An arginine on a strand marked this site on the target, an HTH LytTR-type domain-containing protein. Around it lay a second arginine in a loop, an acidic stretch of helix and a hydrophobic patch. Every structure here came from a model, and binding effects were predicted from those structures rather than measured.

Target sequence: MERHIIISKDAELVRIPQSSLVYVSAEGNYSYIVTRDGKKHLVTFQLGQIEDAINRQIDNEELLFLRIGRSLIINTEYIYLIDTSKQLLILSDFHGFQQELTASKEALTKLKAIIESTKND

Starting minibinder, 93 residues: SAILAYLIYLRLMELVAEEIERRFERGELSEEEAEYLRDNYGDEVYDVYEALQDRPEKLEEVLESMPPKMREVIEKGMEKVAEELREAGIIPQ

Computed backbone of the complex, before any changes:
Amino acid sequence: MERHIIISKDAELVRIPQSSLVYVSAEGNYSYIVTRDGKKHLVTFQLGQIEDAINRQIDNEELLFLRIGRSLIINTEYIYLIDTSKQLLILSDFHGFQQELTASKEALTKLKAIIESTKND
Amino acid sequence: SAILAYLIYLRLMELVAEEIERRFERGELSEEEAEYLRDNYGDEVYDVYEALQDRPEKLEEVLESMPPKMREVIEKGMEKVAEELREAGIIPQ
Repeated sequence: MERHIIISKDAELVRIPQSSLVYVSAEGNYSYIVTRDGKKHLVTFQLGQIEDAINRQIDNEELLFLRIGRSLIINTEYIYLIDTSKQLLILSDFHGFQQELTASKEALTKLKAIIESTKND
Repeated sequence: SAILAYLIYLRLMELVAEEIERRFERGELSEEEAEYLRDNYGDEVYDVYEALQDRPEKLEEVLESMPPKMREVIEKGMEKVAEELREAGIIPQ
């Protein structure tokens, strides 16, 4: 059964199926949650609050979601391309959704290394 | 390894969160202090994770830049992670 990520604060509750969450990006003290349908949802939660909810509510020891620098959490099942020299990360569902993201060379190098290690297991 | 480093980061996140709540429940933190730590420890732990993969001088720089109570809970988490790694045989005694 697929797990959902639930984040609740004050009058706001967000409930998202695990597979529908593509990435989260920081926006000041708020975050954009980006879902598989390509919609961006501004929420009144900081990135760290969303990260904490993910880590507590799903078994993230399989590293399904990874934090990339201070500004991004990505769903690794959507990774299409990592190019560290271009500081480019492309997420895709190969069905009409595609998102190009920028992150530091250092952060993407770590991400690439993690992905390479899981493939070799 | 890159996976082990990230798993240590995730474990450190858990242990720091637990330490914040432990100190709050014991009356060692005000409501305002606990709220600040809860909202900001994730970014600081992430900076520690990055520093540990760079060099020792970077880690000290990151720790010195933190508010004292933040540094205390993070250092406690780091002690606990190190103990767990020793007990598991991942690092030497």

The binder faced the site with helices 1 and 2. Each round made substitutions in the reference, the best design up to that point.

## Round 1

L10->H changed a helix 1 leucine that grazed target N55, N60 and L63. D43->W replaced a helix 2 aspartate salt-bridged to target R67 and R70. Predicted recognition of the target was far poorer, and the starting design remained the reference. H10 hydrogen-bonded to target N55, while W43 bonded to target Q46 and lay against L47 and R70. These contacts may not have made up for putting a bulky ring where a carboxylate had balanced the arginines.

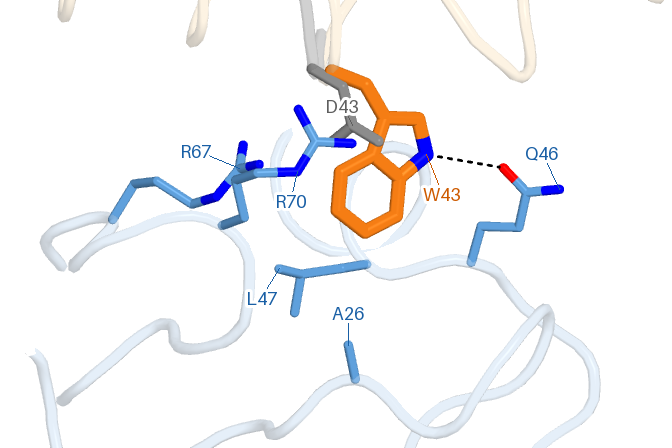
Binder D43->W near target Q46, L47, R67 and R70, with the old side chain gray, the new one orange and target residues blue. Each close-up shows one of several predicted models, with close polar atoms joined by dashes; a bond that most other predictions lack is treated as absent in the text.

## Round 2

M13->F replaced a helix 1 methionine that brushed target E51, and Y41->F removed a helix 2 hydroxyl bonded to target D52. The variant's predicted affinity increased, and it became the reference. F13 packed against target E51 and D52, F41 made no lasting contact, and binder D54 gained a salt bridge to target K110. The broad ring at 13 plausibly covered the acidic helix better than methionine, though neither substitution was tested alone.

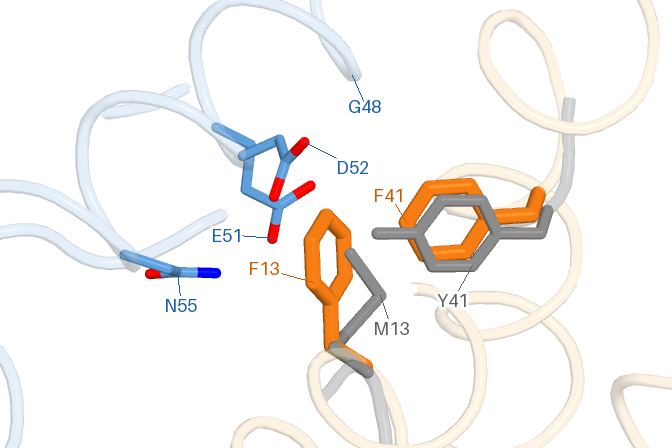
Binder M13->F and Y41->F near target E51, D52 and N55.

## Round 3

I3->L altered a residue resting on target L63, S117 and T118, while E25->A lay outside the interface. The variant was predicted to keep about the same affinity, and the reference stood. L3 retained target S117 and T118, and binder L7 took up contact with L63, suggesting that this hydrophobic edge tolerated some repacking.

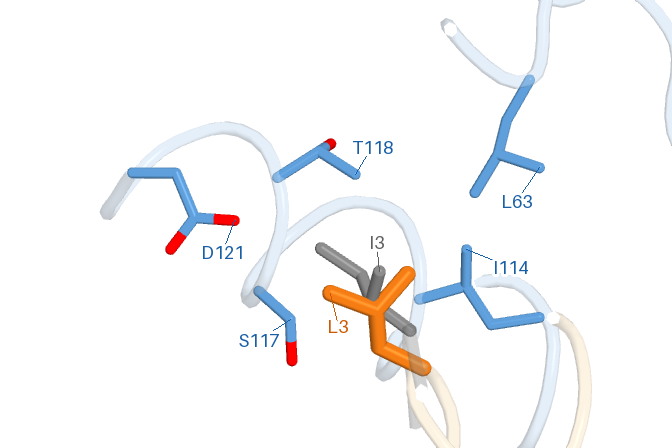
Binder I3->L near target L63, I114, S117 and T118.

## Round 4

Y6->D replaced a tyrosine that packed against target L63, L66 and I114 and bonded to the R67 backbone. Y46->K replaced another, lying on target R67 and G69 and bonded to the G69 backbone. E50->D shortened a side chain just reaching target K110. Together they severely compromised predicted affinity and were discarded. No reliable binding arrangement emerged, plausibly because charges had replaced both packing rings.

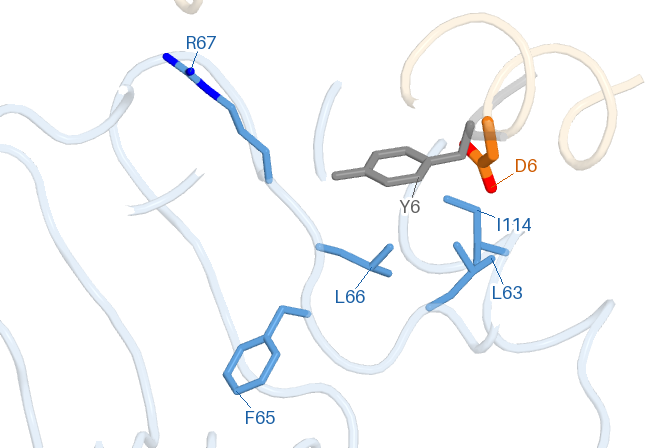
Binder Y6->D, overlaid on the reference pose, near target L63, L66, R67 and I114.

## Round 5

D39->T changed a helix 2 residue hydrogen-bonded to target Q49, and D54->K reversed the charge paired with target K110. With both present, the binder's modelled grip held about level, and the reference was unchanged. T39 rested on target Q46 and K54 had no stable partner. Binder E50 took over the bridge to K110, which may have cushioned the loss.

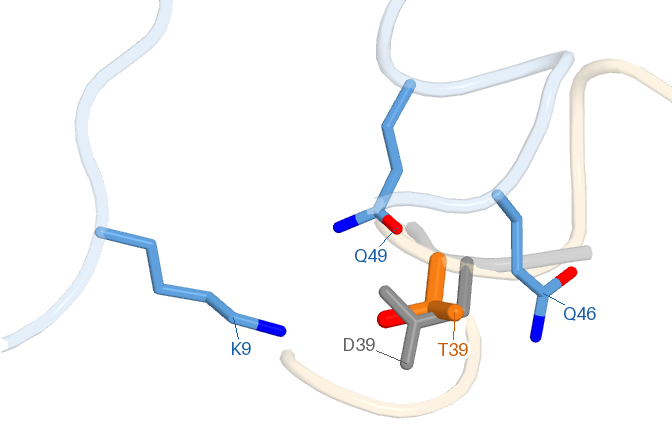
Binder D39->T near target K9, Q46 and Q49.

## Round 6

N40->T altered a light contact with target Q46. D43->Q and D54->Y removed the acids paired with target R67 and R70, and with K110, respectively. Predicted recognition was poorer, and the variant was dropped. T40 still only skimmed target Q46, Q43 bonded to R67 and the R70 backbone, and Y54 leaned on K110. Glutamine's extra length or the combined loss of charge could have been responsible.

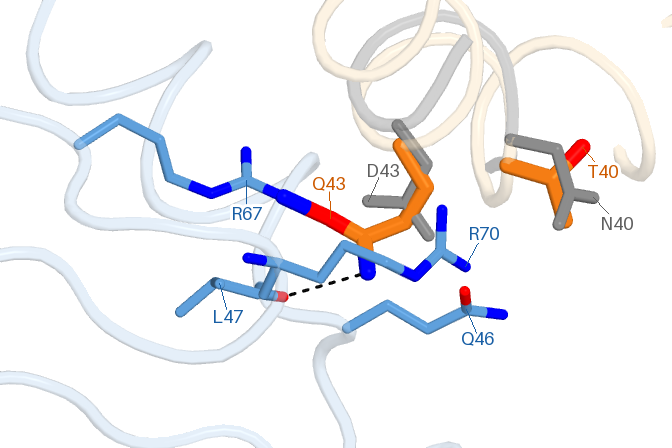
Binder D43->Q and N40->T near target Q46, R67 and R70.

## Round 7

L7->W enlarged a helix 1 residue lying against target E61, and F13->I replaced the ring over target E51 and D52. Computed affinity decreased, so neither was kept. W7 reached target L63 as well as E61, but I13 only grazed D52. The shorter, branched isoleucine probably covered too little of the acidic helix.

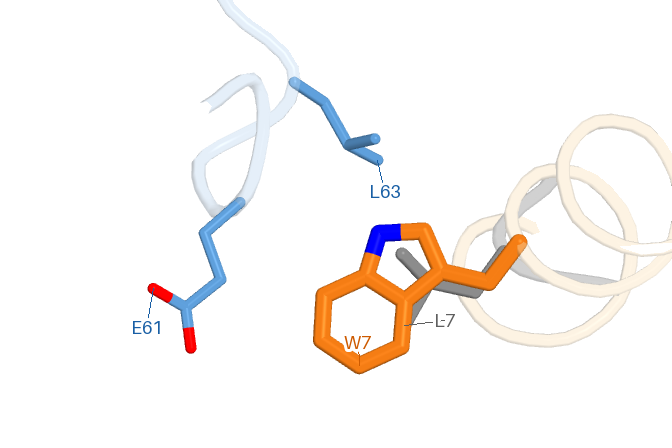
Binder L7->W near target E61 and L63.

## Round 8

D39->N neutralized the partner of target Q49, and Y46->G stripped the ring from target R67 and G69. The variant lost much of its predicted affinity and was set aside. N39 still bonded to target Q49 and also touched Q46, whereas G46 made no persistent contact. The missing ring was the likelier cause, and glycine may also have destabilized helix 2.

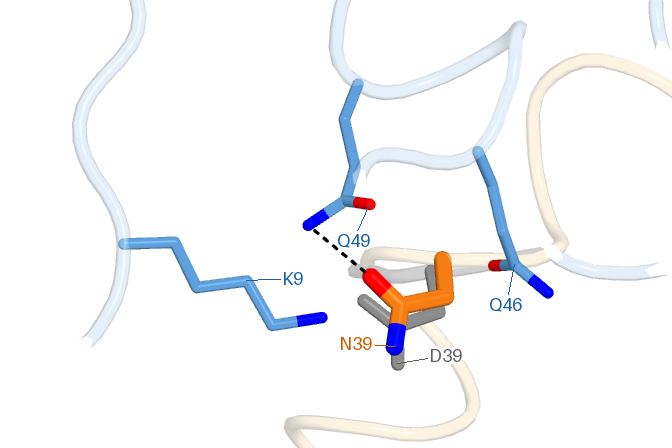
Binder D39->N near target K9, Q46 and Q49.

## Round 9

F13->T shrank the residue over target E51 and D52, E35->N changed one with no regular target contact, and D47->H replaced an acid paired with target R70. The substitutions sharply reduced predicted affinity and were not retained. T13 and N35 held no target contacts. H47 bonded to and packed against target R70, but binder D43 lost its bridge there too, as did D54 with K110. Lost packing and lost charge pairing probably compounded each other.

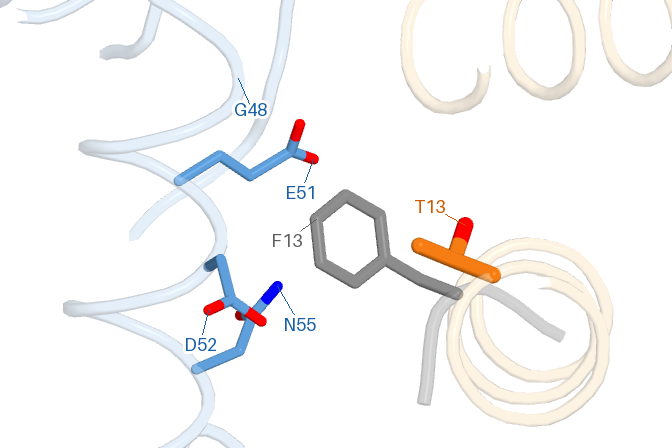
Binder F13->T near target E51, D52 and N55.

## Round 10

Y6->R replaced the ring on target L63, L66 and I114, while L10->H revisited the loose contact with target N55, N60 and L63. The binder's modelled hold loosened greatly, leaving the reference in place. The complex could not be placed with confidence. A charged side chain was presumably a poor match for the hydrophobic patch, although H10 had also featured in the large drop of round 1.

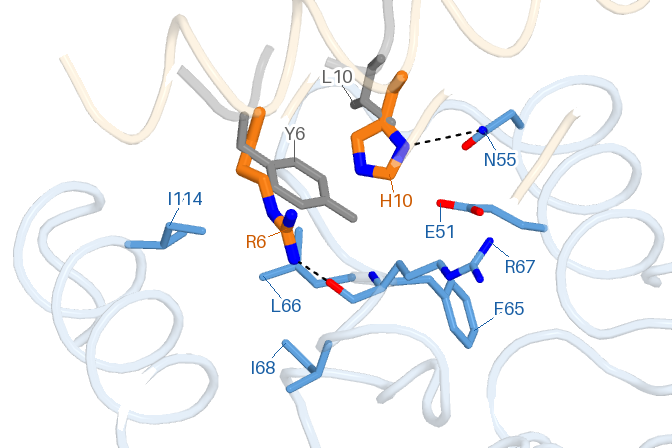
Binder Y6->R and L10->H near target E51, N55, L66, R67 and I114.

## Round 11

Y9->L removed a helix 1 hydrogen bond to target E51. L10->E changed the residue skimming target N55, N60 and L63, and A17->Q one just touching target R56. Predicted recognition was much poorer, and nothing was carried forward. With no trustworthy pose, the cause was uncertain: the lost bond or a new acid near target E51 and E61 could have contributed.

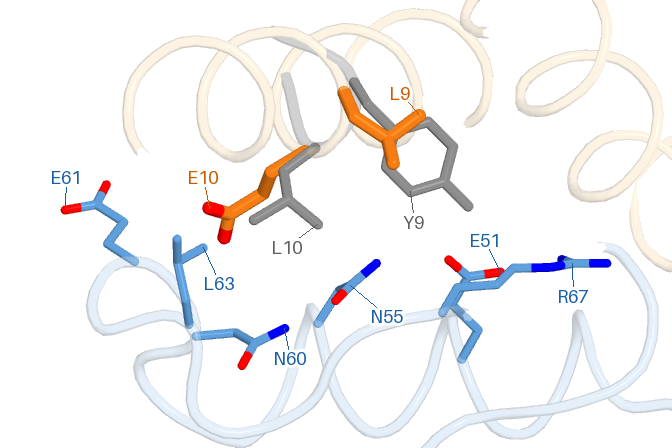
Binder L10->E and Y9->L, overlaid on the reference pose, near target E51, N55, N60, E61 and L63.

## Round 12

Y6->S took the ring off the target's hydrophobic patch. D43->L replaced the partner of target R67 and R70, and D47->E lengthened the other partner of R70. Predicted affinity fell steeply, and the variant was rejected. Its binding position was unresolved. Serine was likely too small to cover the patch, and leucine offered the arginines no polar group.

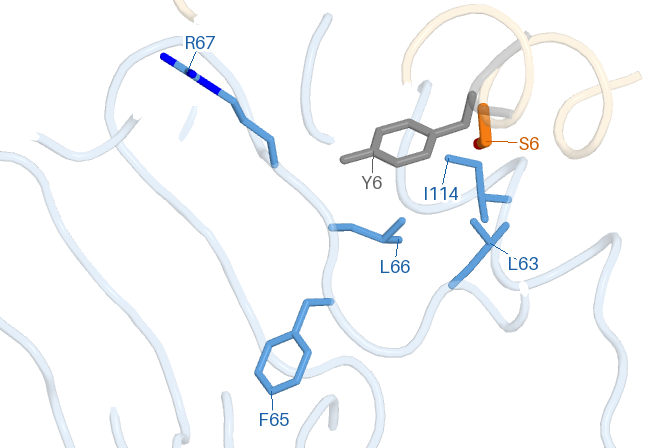
Binder Y6->S, overlaid on the reference pose, near target L63, L66, R67 and I114.

## Round 13

D39->N again changed the partner of target Q49, this time with Y46->N at the contact with target R67 and G69. The variant lost predicted affinity and did not replace the reference. N39 kept its bond, and N46 preserved both the packing and the bond to the target G69 backbone. The drop was smaller than in round 8, which differed only in having glycine at 46. A side chain there evidently helped, though an amide probably offered less surface than a ring.

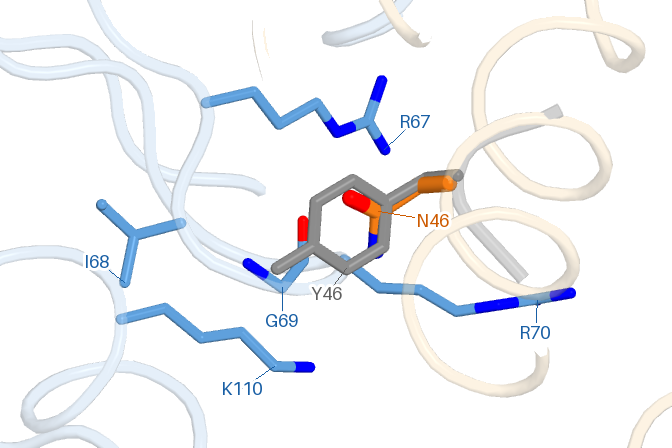
Binder Y46->N near target R67, G69 and R70.

## Round 14

L7->R replaced the leucine against target E61, Y46->F removed the hydroxyl from the ring on target R67 and G69, and D47->E extended the acid paired with target R70. The combination boosted predicted affinity and became the reference.

R7 bonded to the target E61 backbone and packed against L63. F46 gave up the G69 hydrogen bond but extended its packing to target R70. E47 both lay along R70 and bridged to it, while binder D43 let go of that arginine. Binder N40 also gained a bond to target Q46, and F41 settled against D52. Better packing around R70 may have helped, but the credit could not be divided.

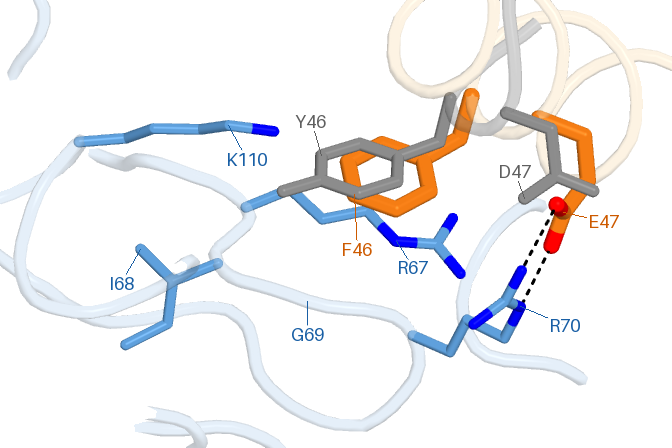
Binder Y46->F and D47->E near target R67, G69 and R70.

## Round 15

Y6->Q replaced the ring on target L63, L66 and I114, Y9->R the tyrosine bonded to and resting on target E51, and E50->D the acid now bridging to target K110. With these present, the predicted hold weakened drastically, and the reference stayed. No credible pose was found, as with every other replacement of Y6. That pattern suggested the tyrosine was an anchor, although it was never changed alone.

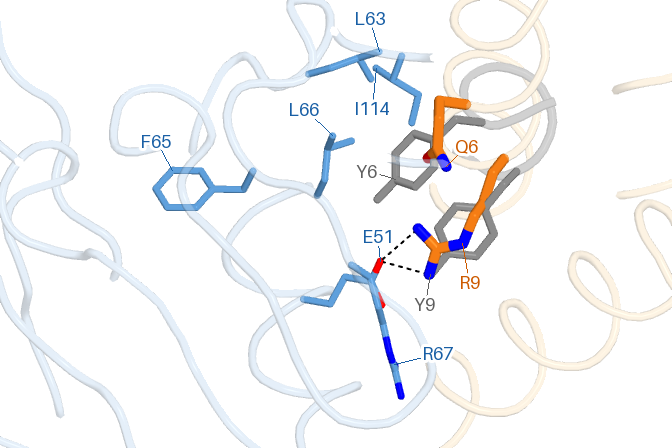
Binder Y6->Q and Y9->R near target E51, L63, L66, R67 and I114.

## Round 16

L10->M changed the slight contact with target N55, N60 and L63. F13->L removed the ring over target E51 and D52, and F46->R the ring over target R67, G69 and R70. Modelled recognition was poorer, and the substitutions were dropped. M10 packed against target N60, and L13 reached only E51. R46 bonded to the backbone of target R67 and G69 but brought a positive charge close to R67. Repulsion and reduced coverage may have outweighed the new bonds.

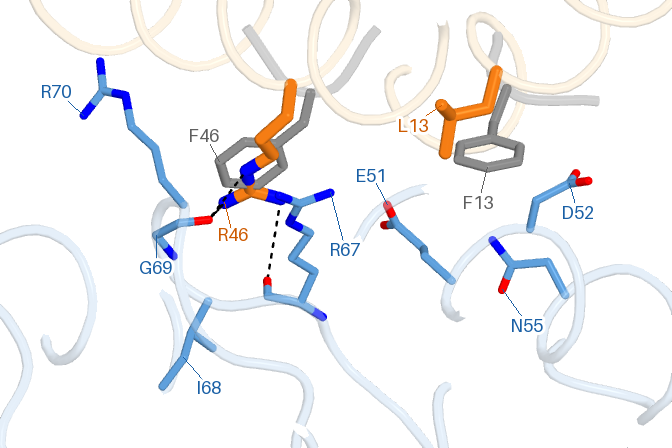
Binder F46->R and F13->L near target E51, D52, R67, G69 and R70.

## Round 17

F13->K put a base in place of the ring on target E51 and D52, and N40->H replaced an amide bonded to target Q46. Predicted affinity decreased, so the reference was retained. K13 formed salt bridges with both target acids, but H40 only brushed Q46, and binder F41 lost its packing on D52. Surface salt bridges compete with water, and these may have been worth less than the contacts surrendered.

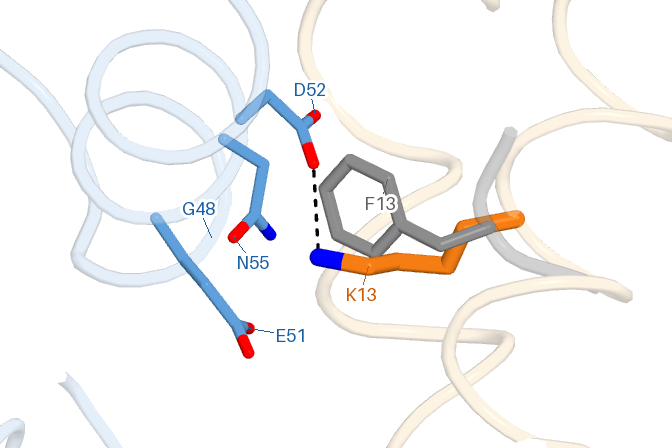
Binder F13->K near target E51, D52 and N55.

## Round 18

L10->Q made the residue skimming target N55, N60 and L63 polar. D43->N neutralized an acid that by now bridged to target R67 and bonded to the G48 backbone. The variant gained predicted affinity and became the reference. Q10 remained only lightly engaged. N43 kept the G48 bond and hydrogen-bonded to target Q46 and R67. An amide both donates and accepts hydrogen bonds, so compact polar shape may have mattered more here than charge, though a contribution from Q10 could not be excluded.

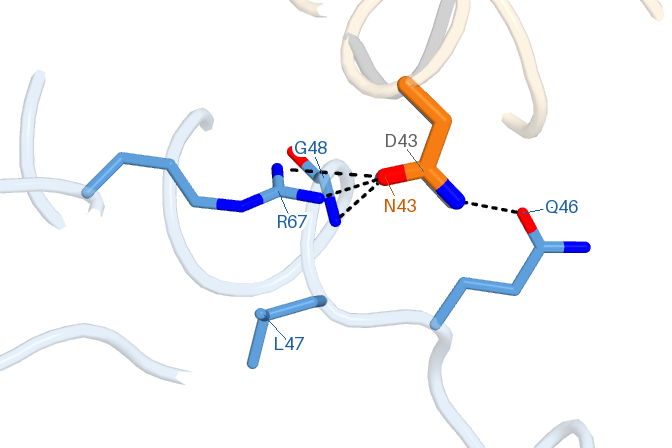
Binder D43->N near target Q46, G48 and R67.

## Round 19

F13->Y added a hydroxyl to the ring on target E51 and D52, E21->Q lay off the interface, and D39->T replaced the residue bonded to and packed against target Q49. The substitutions heavily compromised predicted affinity and were not adopted. Y13 kept its packing and bonded to target D52, Q21 stayed out of contact, and T39 merely grazed Q46. Binder Y9, N40 and F41 lost contacts with target E51, Q46 and D52, respectively. The hydroxyl may have displaced its neighbors, since T39 had been tolerated in round 5, but the contacts did not clearly explain so large a drop.

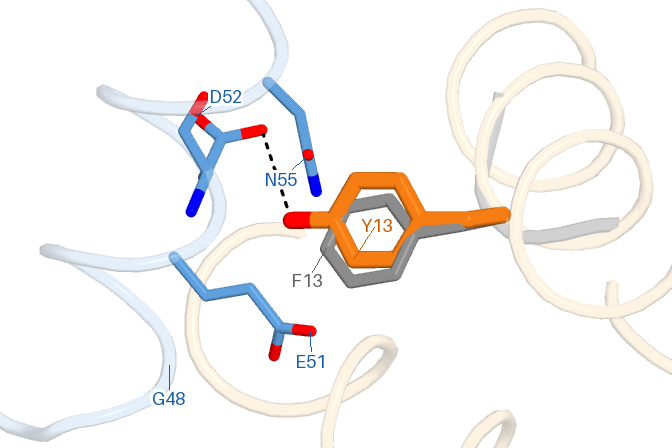
Binder F13->Y near target E51, D52 and N55.

## The design and the site

The best design came from round 18 and carried L7->R, L10->Q, M13->F, Y41->F, D43->N, Y46->F and D47->E. It was predicted to bind far better than the starting design, with a confidently modelled interface.

Final sequence: SAILAYRIYQRLFELVAEEIERRFERGELSEEEAEYLRDNFGNEVFEVYEALQDRPEKLEEVLESMPPKMREVIEKGMEKVAEELREAGIIPQ

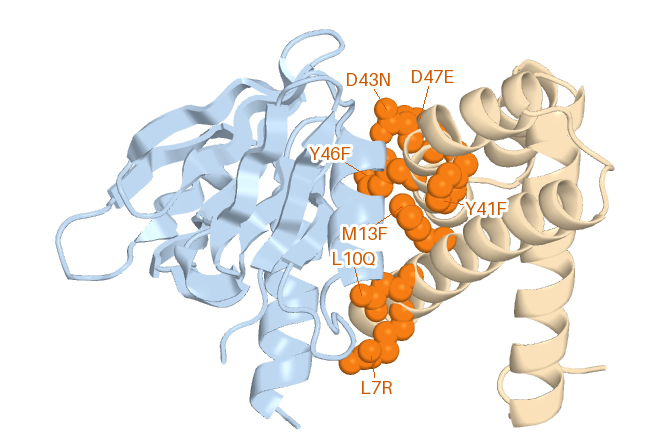
The final complex, with the target pale blue, the binder pale orange and side chains that differ from the start as orange spheres.

On binder helix 1, the predictions favored Y6 on target L63, L66 and I114, bonded to the R67 backbone, with an aliphatic residue at 3 nearby. They favored Y9 against target E51 and phenylalanine at 13 across E51 and D52. R7 and Q10 belonged to improved designs, but their separate contributions were unknown.

On helix 2, they favored an uncharged ring at 46 over target R67, G69 and R70, an acid at 47 for R70, and a small polar residue at 43 among target Q46, G48 and R67. Binder D39 and N40 supplied hydrogen bonds to target Q49 and Q46, F41 packed against D52, and an acid at either 50 or 54 could pair with K110.

The predictions disfavored designs that replaced Y6, put anything tried other than phenylalanine at 13, placed a larger side chain at 43, or made 46 small or positively charged. Since substitutions always came in groups, these preferences were inferences. Across them, added hydrogen bonds and salt bridges generally did not compensate for lost aromatic packing.